The target is a DUF3240 domain-containing protein from Methylococcaceae.

Target sequence: MSDFVLLTLLAPPQLEDPLVDWLLSTPAIQGFSSQAASSHSSRTEGMSLNEQVAGRTRRIRFEAQLSADGLRDTLNVLRTDFRGSGIHYWVTPVLDVGGL

Starting nanobody, numbered sequentially along the chain: EVQLLESGGGLVQPGGSLRLSCAASGFTPSLYIMSWVRQAPGKGPEWVSGISRDSGSAYYADSVKGRFTISRDNSKNTLYLQMNSLRAEDTAVYYCAKGLFGPDVRPPDYRGQGTLVTVSS

Predicted structure:
């Protein structure tokens, strides 16, 4: 078991630049990547009319390697900074990390 | 306790300028995004602007982009909003907020009383 976890964020596209800035300025984050994603849900809250018809929304997915001992403080600031933003997140354990 | 005190509002003619200030205490502002939110009479809150933790980036709602500039001085724990080319539709009570970033602003997140900006000819 490594000393790291994976923080995954699924965010509205208009928040891409703020989240990149936020992740770059977060001490416990070792690195991250982003990609375009589609979110699929039967819930329509916050969706445009076109999105409600399609049952999906456009999102940006971030995956950030985060030190385990920094997790609590990082999540506390994340929740404060992005409360009500429509971001969904989850944290998963990392069995092993390395670079070549 | 988190405390935010807005000031600098007033009555101004269309096309005029105002600079709002927000004194922050009870937390370390440089650890958080800081933002401005406004609420016009009879309307819900509207996010106006946000500034990154390192103050390297600033973000604006489309309705104010090009006219307003957010800044802060972390040594004084103070957030600013420079408002230029003011319009009647900018009339609102302006609040600064800790961390509140994005269009889904909820009223309970406000701190302090806000500062009233009235744009009227």

Every structure and binding effect described here is computed, and none has been measured.

## Variant 1: L100P

Should L100P be adopted, the target is predicted to be held far more weakly. L100, in the binder's CDR3, only grazes target T80, D81 and R83, yet with proline there the binder has no reliable placement. Proline restricts the backbone and removes its amide hydrogen, so the damage probably involves the shape of the loop. The starting design remains the current lead.

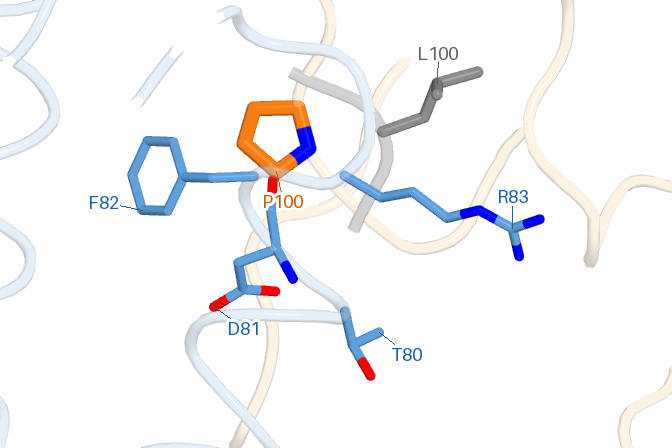
L100P laid onto the earlier design's pose, with the old side chain gray, the new one orange, and target T80, D81, F82 and R83 blue. Only one of the repeated predictions is pictured each time, with dashes for its possible hydrogen bonds; some don't hold up in repeat predictions, and the text doesn't count them.

## Variant 2: F101L

Here F101L is examined, and predicted binding is enhanced by it. The CDR3 phenylalanine lies against target L15, P18 and F82, whereas leucine only brushes target D81 and R83. Giving up a hydrophobic patch would normally cost something, so these contacts don't explain the gain. Perhaps the smaller side chain lets the loop settle differently. F101L is carried forward in the current lead.

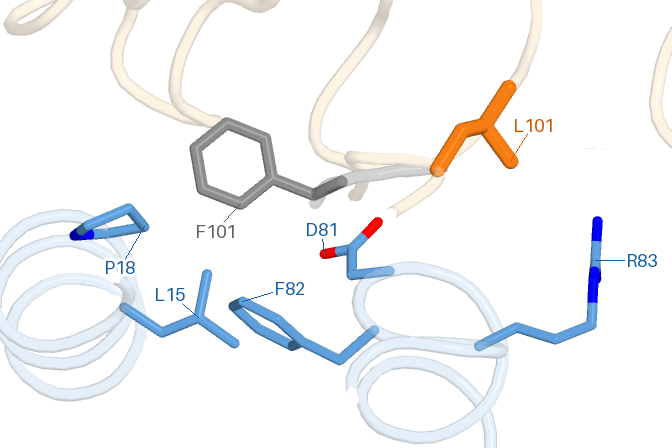
F101L with target L15, P18, D81, F82 and R83.

## Variant 3: Y32T

Adding Y32T to the binder is expected to make binding much weaker. In CDR1, Y32 rests on the target's helical residues V77, T80 and D81, and with threonine no convincing bound arrangement emerges. A short, branched side chain presumably cannot cover the stretch of helix that the ring spans.

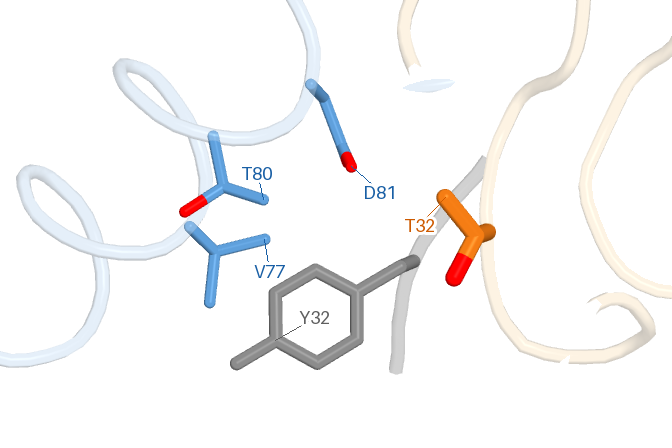
Y32T with target V77, T80 and D81.

## Variant 4: R106D

Introducing R106D into the binder raises its predicted affinity. Neither the arginine in the current lead nor the new aspartate keeps a lasting contact with the target. In the starting design, though, this CDR3 arginine sits near target R83, so reversing its charge may turn a distant repulsion into an attraction, even without a salt bridge. The current lead becomes F101L+R106D.

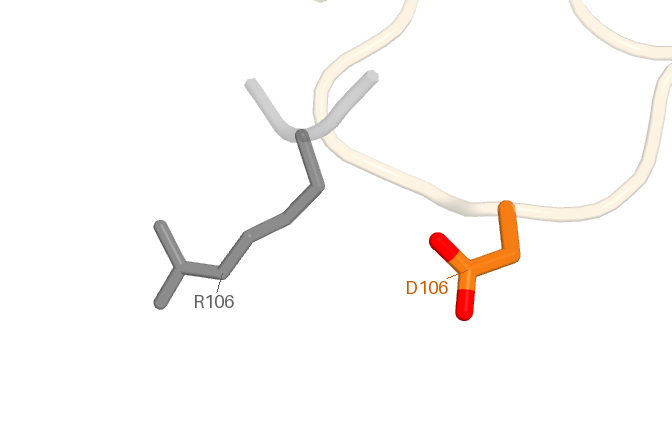
R106D, with the old binder laid onto the new pose and no target residue near enough to draw.

## Variant 5: Y59I

Here's what Y59I does to this binder: it sharply lowers computed affinity. Y59, in CDR2, leans on target P18 and hydrogen-bonds to target D21, while isoleucine manages only a glancing touch on P18. Tyrosine probably suits this helix because it offers both a flat face for the proline ring and a hydroxyl for the carboxylate, and isoleucine has neither.

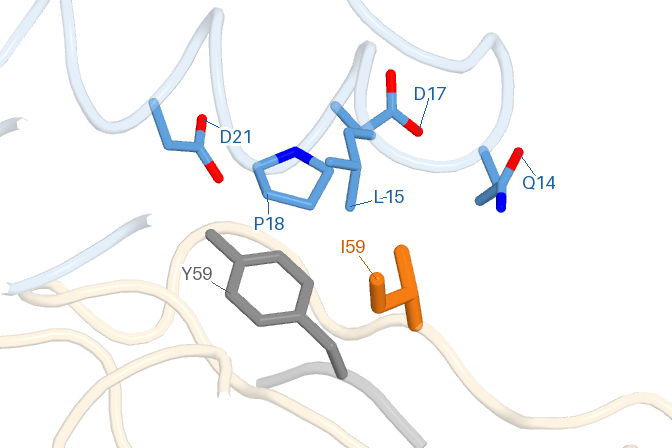
Y59I with target Q14, L15, D17, P18 and D21.

## Variant 6: S57N

With S57N adopted, the target is expected to be held about as tightly as before. The CDR2 serine hydrogen-bonds to target D21, and asparagine preserves that bond while adding some packing against the same residue. Either neutral donor seems to serve, and the extra contact brings no evident benefit. The current lead keeps serine.

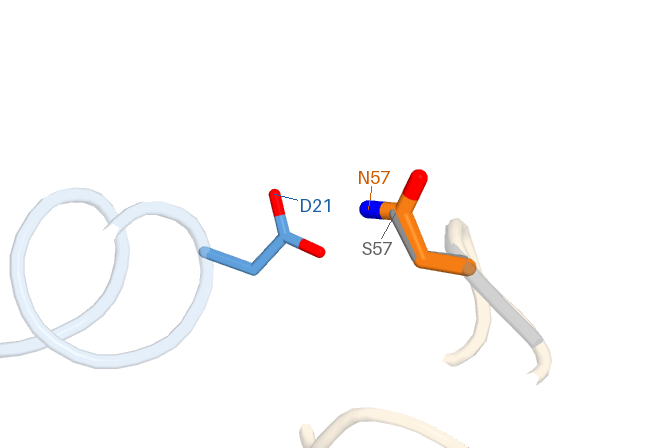
S57N with target D21.

## Variant 7: G99N

Here the mutation is G99N, and modelled binding is diminished by it. The CDR3 glycine just skims target T80 and D81, whereas asparagine presses against D81. Elsewhere, binder D104 gains a salt bridge to target R83 and binder Y110 loses its packing on that arginine. The loop may be rearranging to fit a side chain, at a cost the new contacts don't repay. Glycine stays.

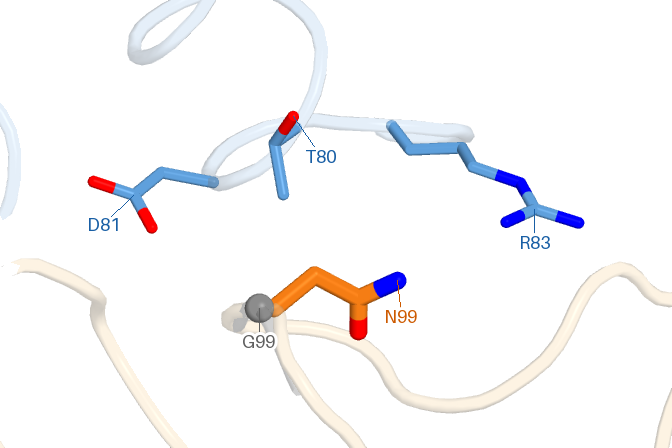
G99N with target T80, D81 and R83.

## Variant 8: R53M

Adding R53M should make binding far weaker, by the prediction. R53, in CDR2, lies against target W22 and hydrogen-bonds to the backbone of target W22 and S25, with further bonds to S25 and T26. With methionine, the binder cannot be placed with confidence. Methionine is long and flexible too, but it lacks arginine's hydrogen-bond donors, which is the likely problem.

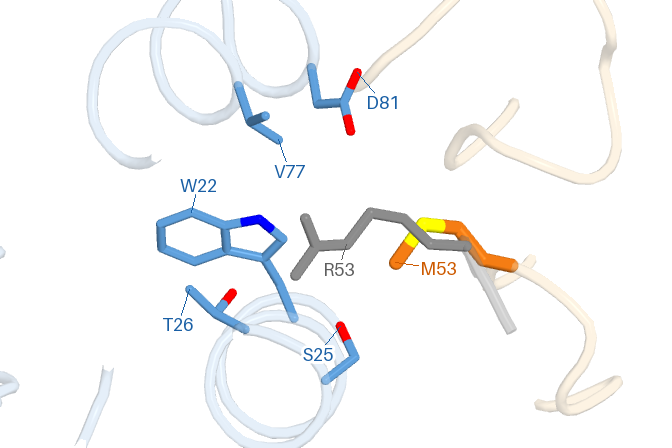
R53M with target W22, S25, T26, V77 and D81.

## Variant 9: R53Y

Introducing R53Y greatly lowers the binder's predicted affinity. Arginine's contacts with target W22, S25 and T26 give way to a complex with no well-defined geometry. Tyrosine could in principle stack on the tryptophan and donate a hydrogen bond, but a hydroxyl on a rigid ring seems a poor substitute for a guanidinium that donates in several directions.

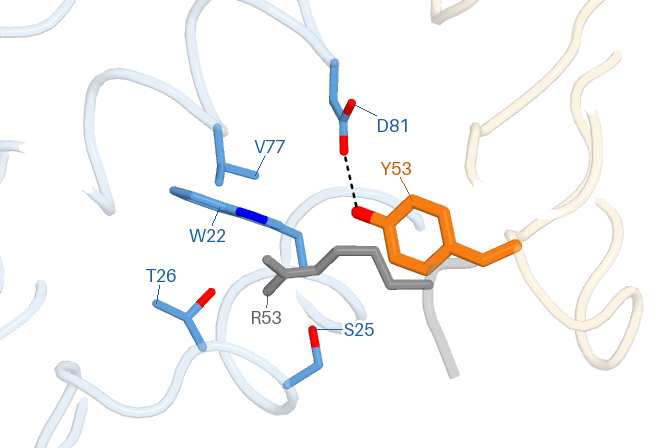
R53Y with target W22, S25, T26, V77 and D81.

## Variant 10: R53L

Here's what R53L does: it lowers computed affinity by a wide margin. Leucine is shorter than arginine and nonpolar, so it cannot reproduce the hydrogen bonds to target W22, S25 and T26, and the binder's position becomes uncertain. Hydrophobic bulk beside the tryptophan is apparently not enough, and the current lead retains R53.

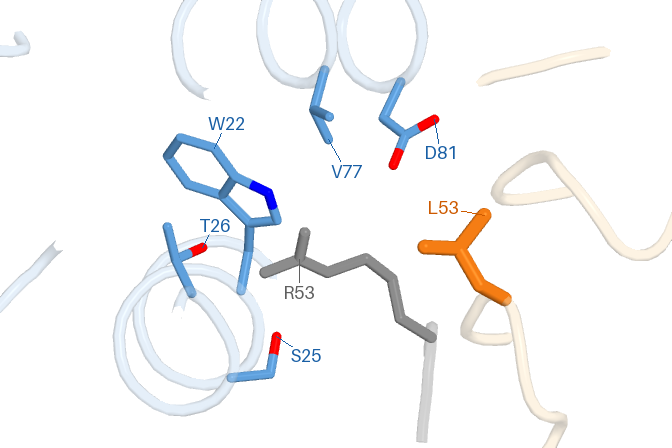
R53L with target W22, S25, T26, V77 and D81.

## Variant 11: L101D

Should L101D be adopted, the predicted hold on the target is far weaker. In the current lead, L101 of CDR3 now sits against S85 in a target loop, while aspartate makes only marginal contact with target R83. Despite the opposite charges, no salt bridge appears. The carboxylate may be losing water without gaining a good partner, a penalty that neither leucine nor phenylalanine would pay.

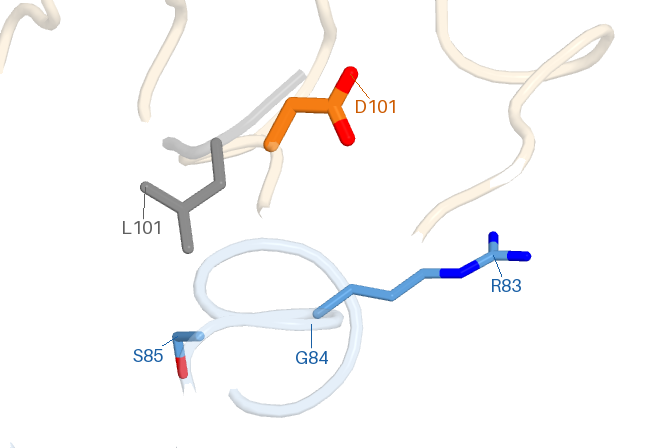
L101D with target R83, G84 and S85.

## Variant 12: L100V

Here L100V is examined, and modelled binding is severely diminished. Though marginal in the starting design, binder L100 now nestles against target P18 and F82 and makes a main-chain hydrogen bond to the backbone of target D81. It has taken over part of the patch that binder F101 covered, which may help explain the F101L result.

Valine yields no dependable model of the complex. It is shorter and branches next to the backbone, so, like proline, it probably compromises both reach and loop conformation.

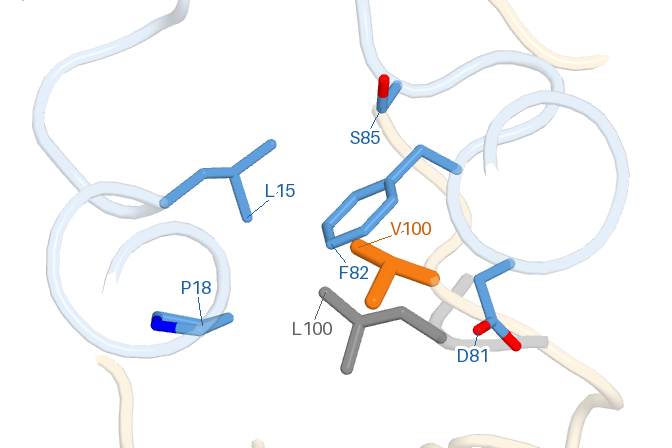
L100V with target L15, P18, D81, F82 and S85.

## Variant 13: S57D

Adding S57D to the binder is predicted to make binding weaker. The serine's hydrogen bond to target D21 is lost, and aspartate sits against D21 with like charges close together. Asparagine is nearly the same size and is tolerated here, so the likely cause is the exchange of a donor for a repelling negative charge.

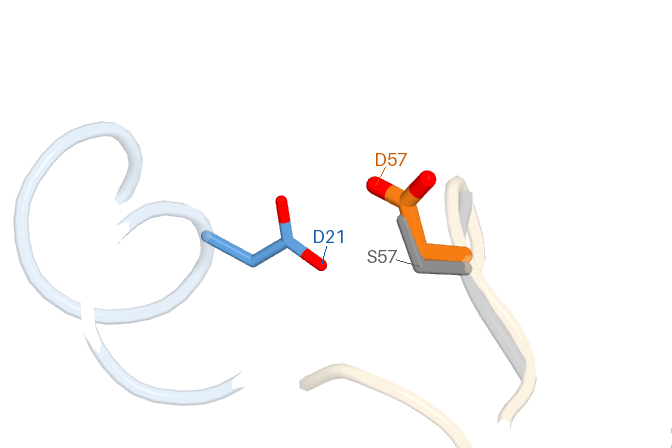
S57D with target D21.

## Variant 14: Y32L

Introducing Y32L lowers expected affinity steeply. The CDR1 tyrosine's packing on target V77, T80 and D81 is replaced by no trustworthy binding mode. Leucine is larger and more hydrophobic than threonine yet also fares badly, which suggests that this surface needs something particular to tyrosine, plausibly its broad aromatic face.

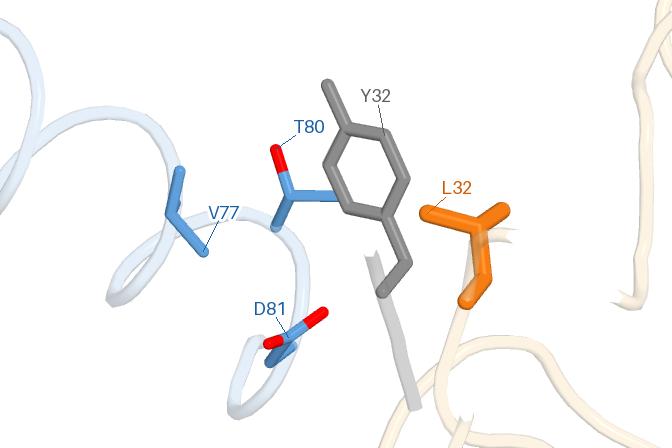
Y32L with target V77, T80 and D81.

## Variant 15: Y110D

Here's what Y110D does to this binder: it leaves predicted affinity about the same. Y110, at the end of CDR3, rests against target R83, whereas aspartate makes no persistent target contact. That packing may be dispensable, or a diffuse attraction to the arginine may offset its loss. The current lead keeps tyrosine.

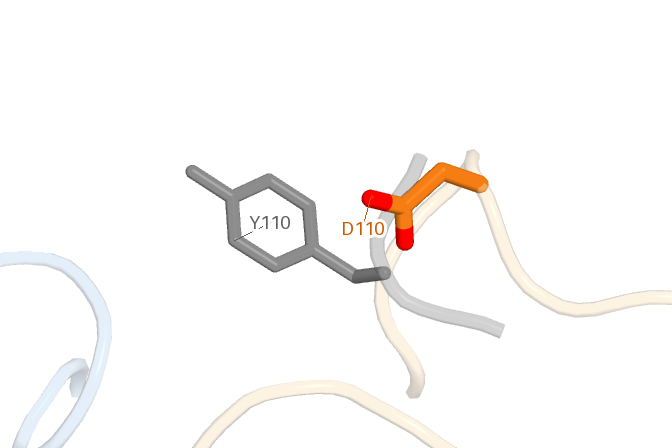
Y110D, with the old binder laid onto the new pose and no target residue near enough to draw.

## Variant 16: S55G

Should S55G be adopted, the target is predicted to be held more tightly. Neither serine nor glycine at this CDR2 position engages the target consistently, so the contacts offer no explanation. Glycine allows backbone angles that serine disfavors, and it might ease the turn between binder R53 and S57. The mutation joins F101L+R106D in the current lead.

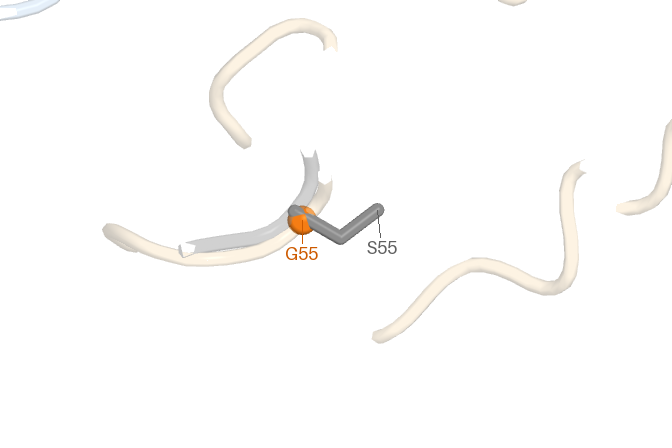
S55G, with no target residue near enough to draw.

## Variant 17: R53A

Adding R53A is expected to make binding much weaker. In the current lead, the arginine lies against target W22 and S25 and keeps its hydrogen bonds to those residues and T26. Cutting it back to a methyl group leaves the binder without a credible placement. Since alanine is unlikely to clash, the loss probably reflects what arginine itself contributes.

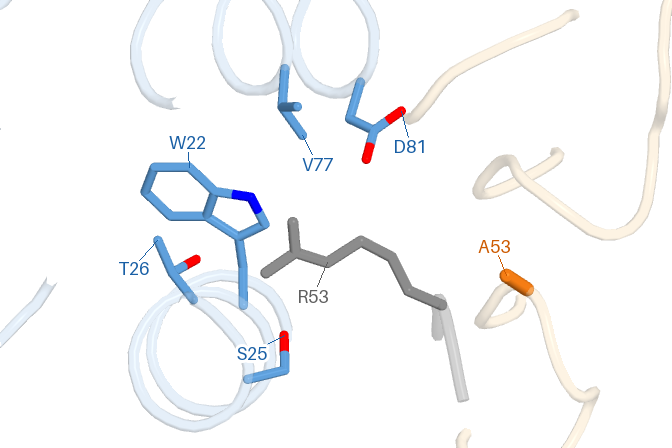
R53A with target W22, S25, T26, V77 and D81.

## Variant 18: R53F

Introducing R53F into the binder greatly lowers its modelled affinity. Phenylalanine offers a ring for target W22 but no side-chain donors to replace arginine's bonds there and at target S25 and T26, and the bound orientation is again unresolved. Small, aliphatic and aromatic replacements all do poorly, which points to a need for arginine's combination of reach and hydrogen bonding.

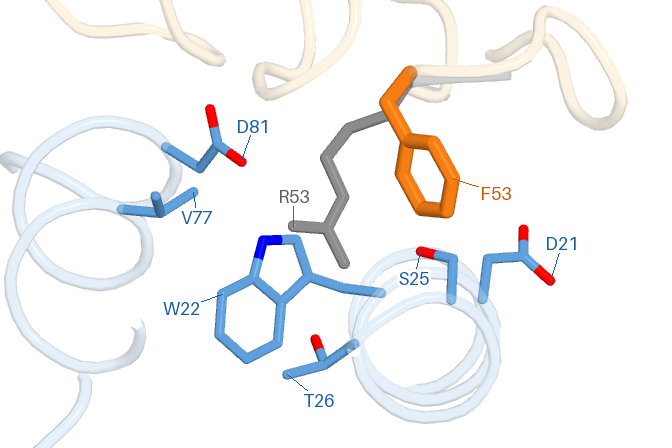
R53F laid onto the earlier design's pose, with target D21, W22, S25, T26, V77 and D81.

## The resulting design

The best design overall is S55G+F101L+R106D. It is predicted to bind far better than the start, with moderate confidence in the modelled interface.

Final sequence: EVQLLESGGGLVQPGGSLRLSCAASGFTPSLYIMSWVRQAPGKGPEWVSGISRDGGSAYYADSVKGRFTISRDNSKNTLYLQMNSLRAEDTAVYYCAKGLLGPDVDPPDYRGQGTLVTVSS

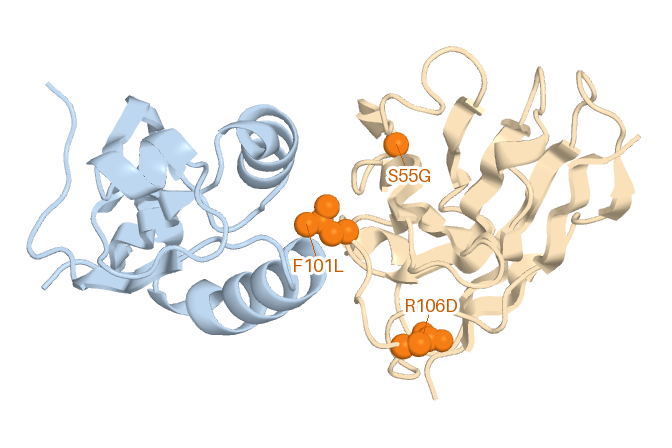
The whole final complex, with the target pale blue, the binder pale orange, and the side chains that differ from the start as orange spheres.

## What this target wants from a binder

The predictions favor a binder that covers the target's helical surface around P18, D21, W22 and V77 to F82, anchored by binder Y32, R53, Y59 and L100. Position 32 does best with a broad ring, position 53 with arginine's long reach and donors, and position 59 with a ring carrying a hydroxyl for target D21. Position 100 prefers leucine against target P18 and F82, with its backbone bonded to target D81. Binder I33 also contacts target W22, D81 and F82, and binder K98 contacts target T80, but no variant tests either.

Around these anchors, the predictions favor a neutral donor at binder position 57, glycine at 55 and 99, leucine over phenylalanine at 101, and aspartate over arginine at 106. Position 110 accepts tyrosine or aspartate. They disfavor every replacement tried at the anchors, even one as mild as L100V, as well as aspartate at 57 or 101. The computed gains come from the edge of the interface and from residues outside it, probably through loop shape and charge, with the anchors left in place.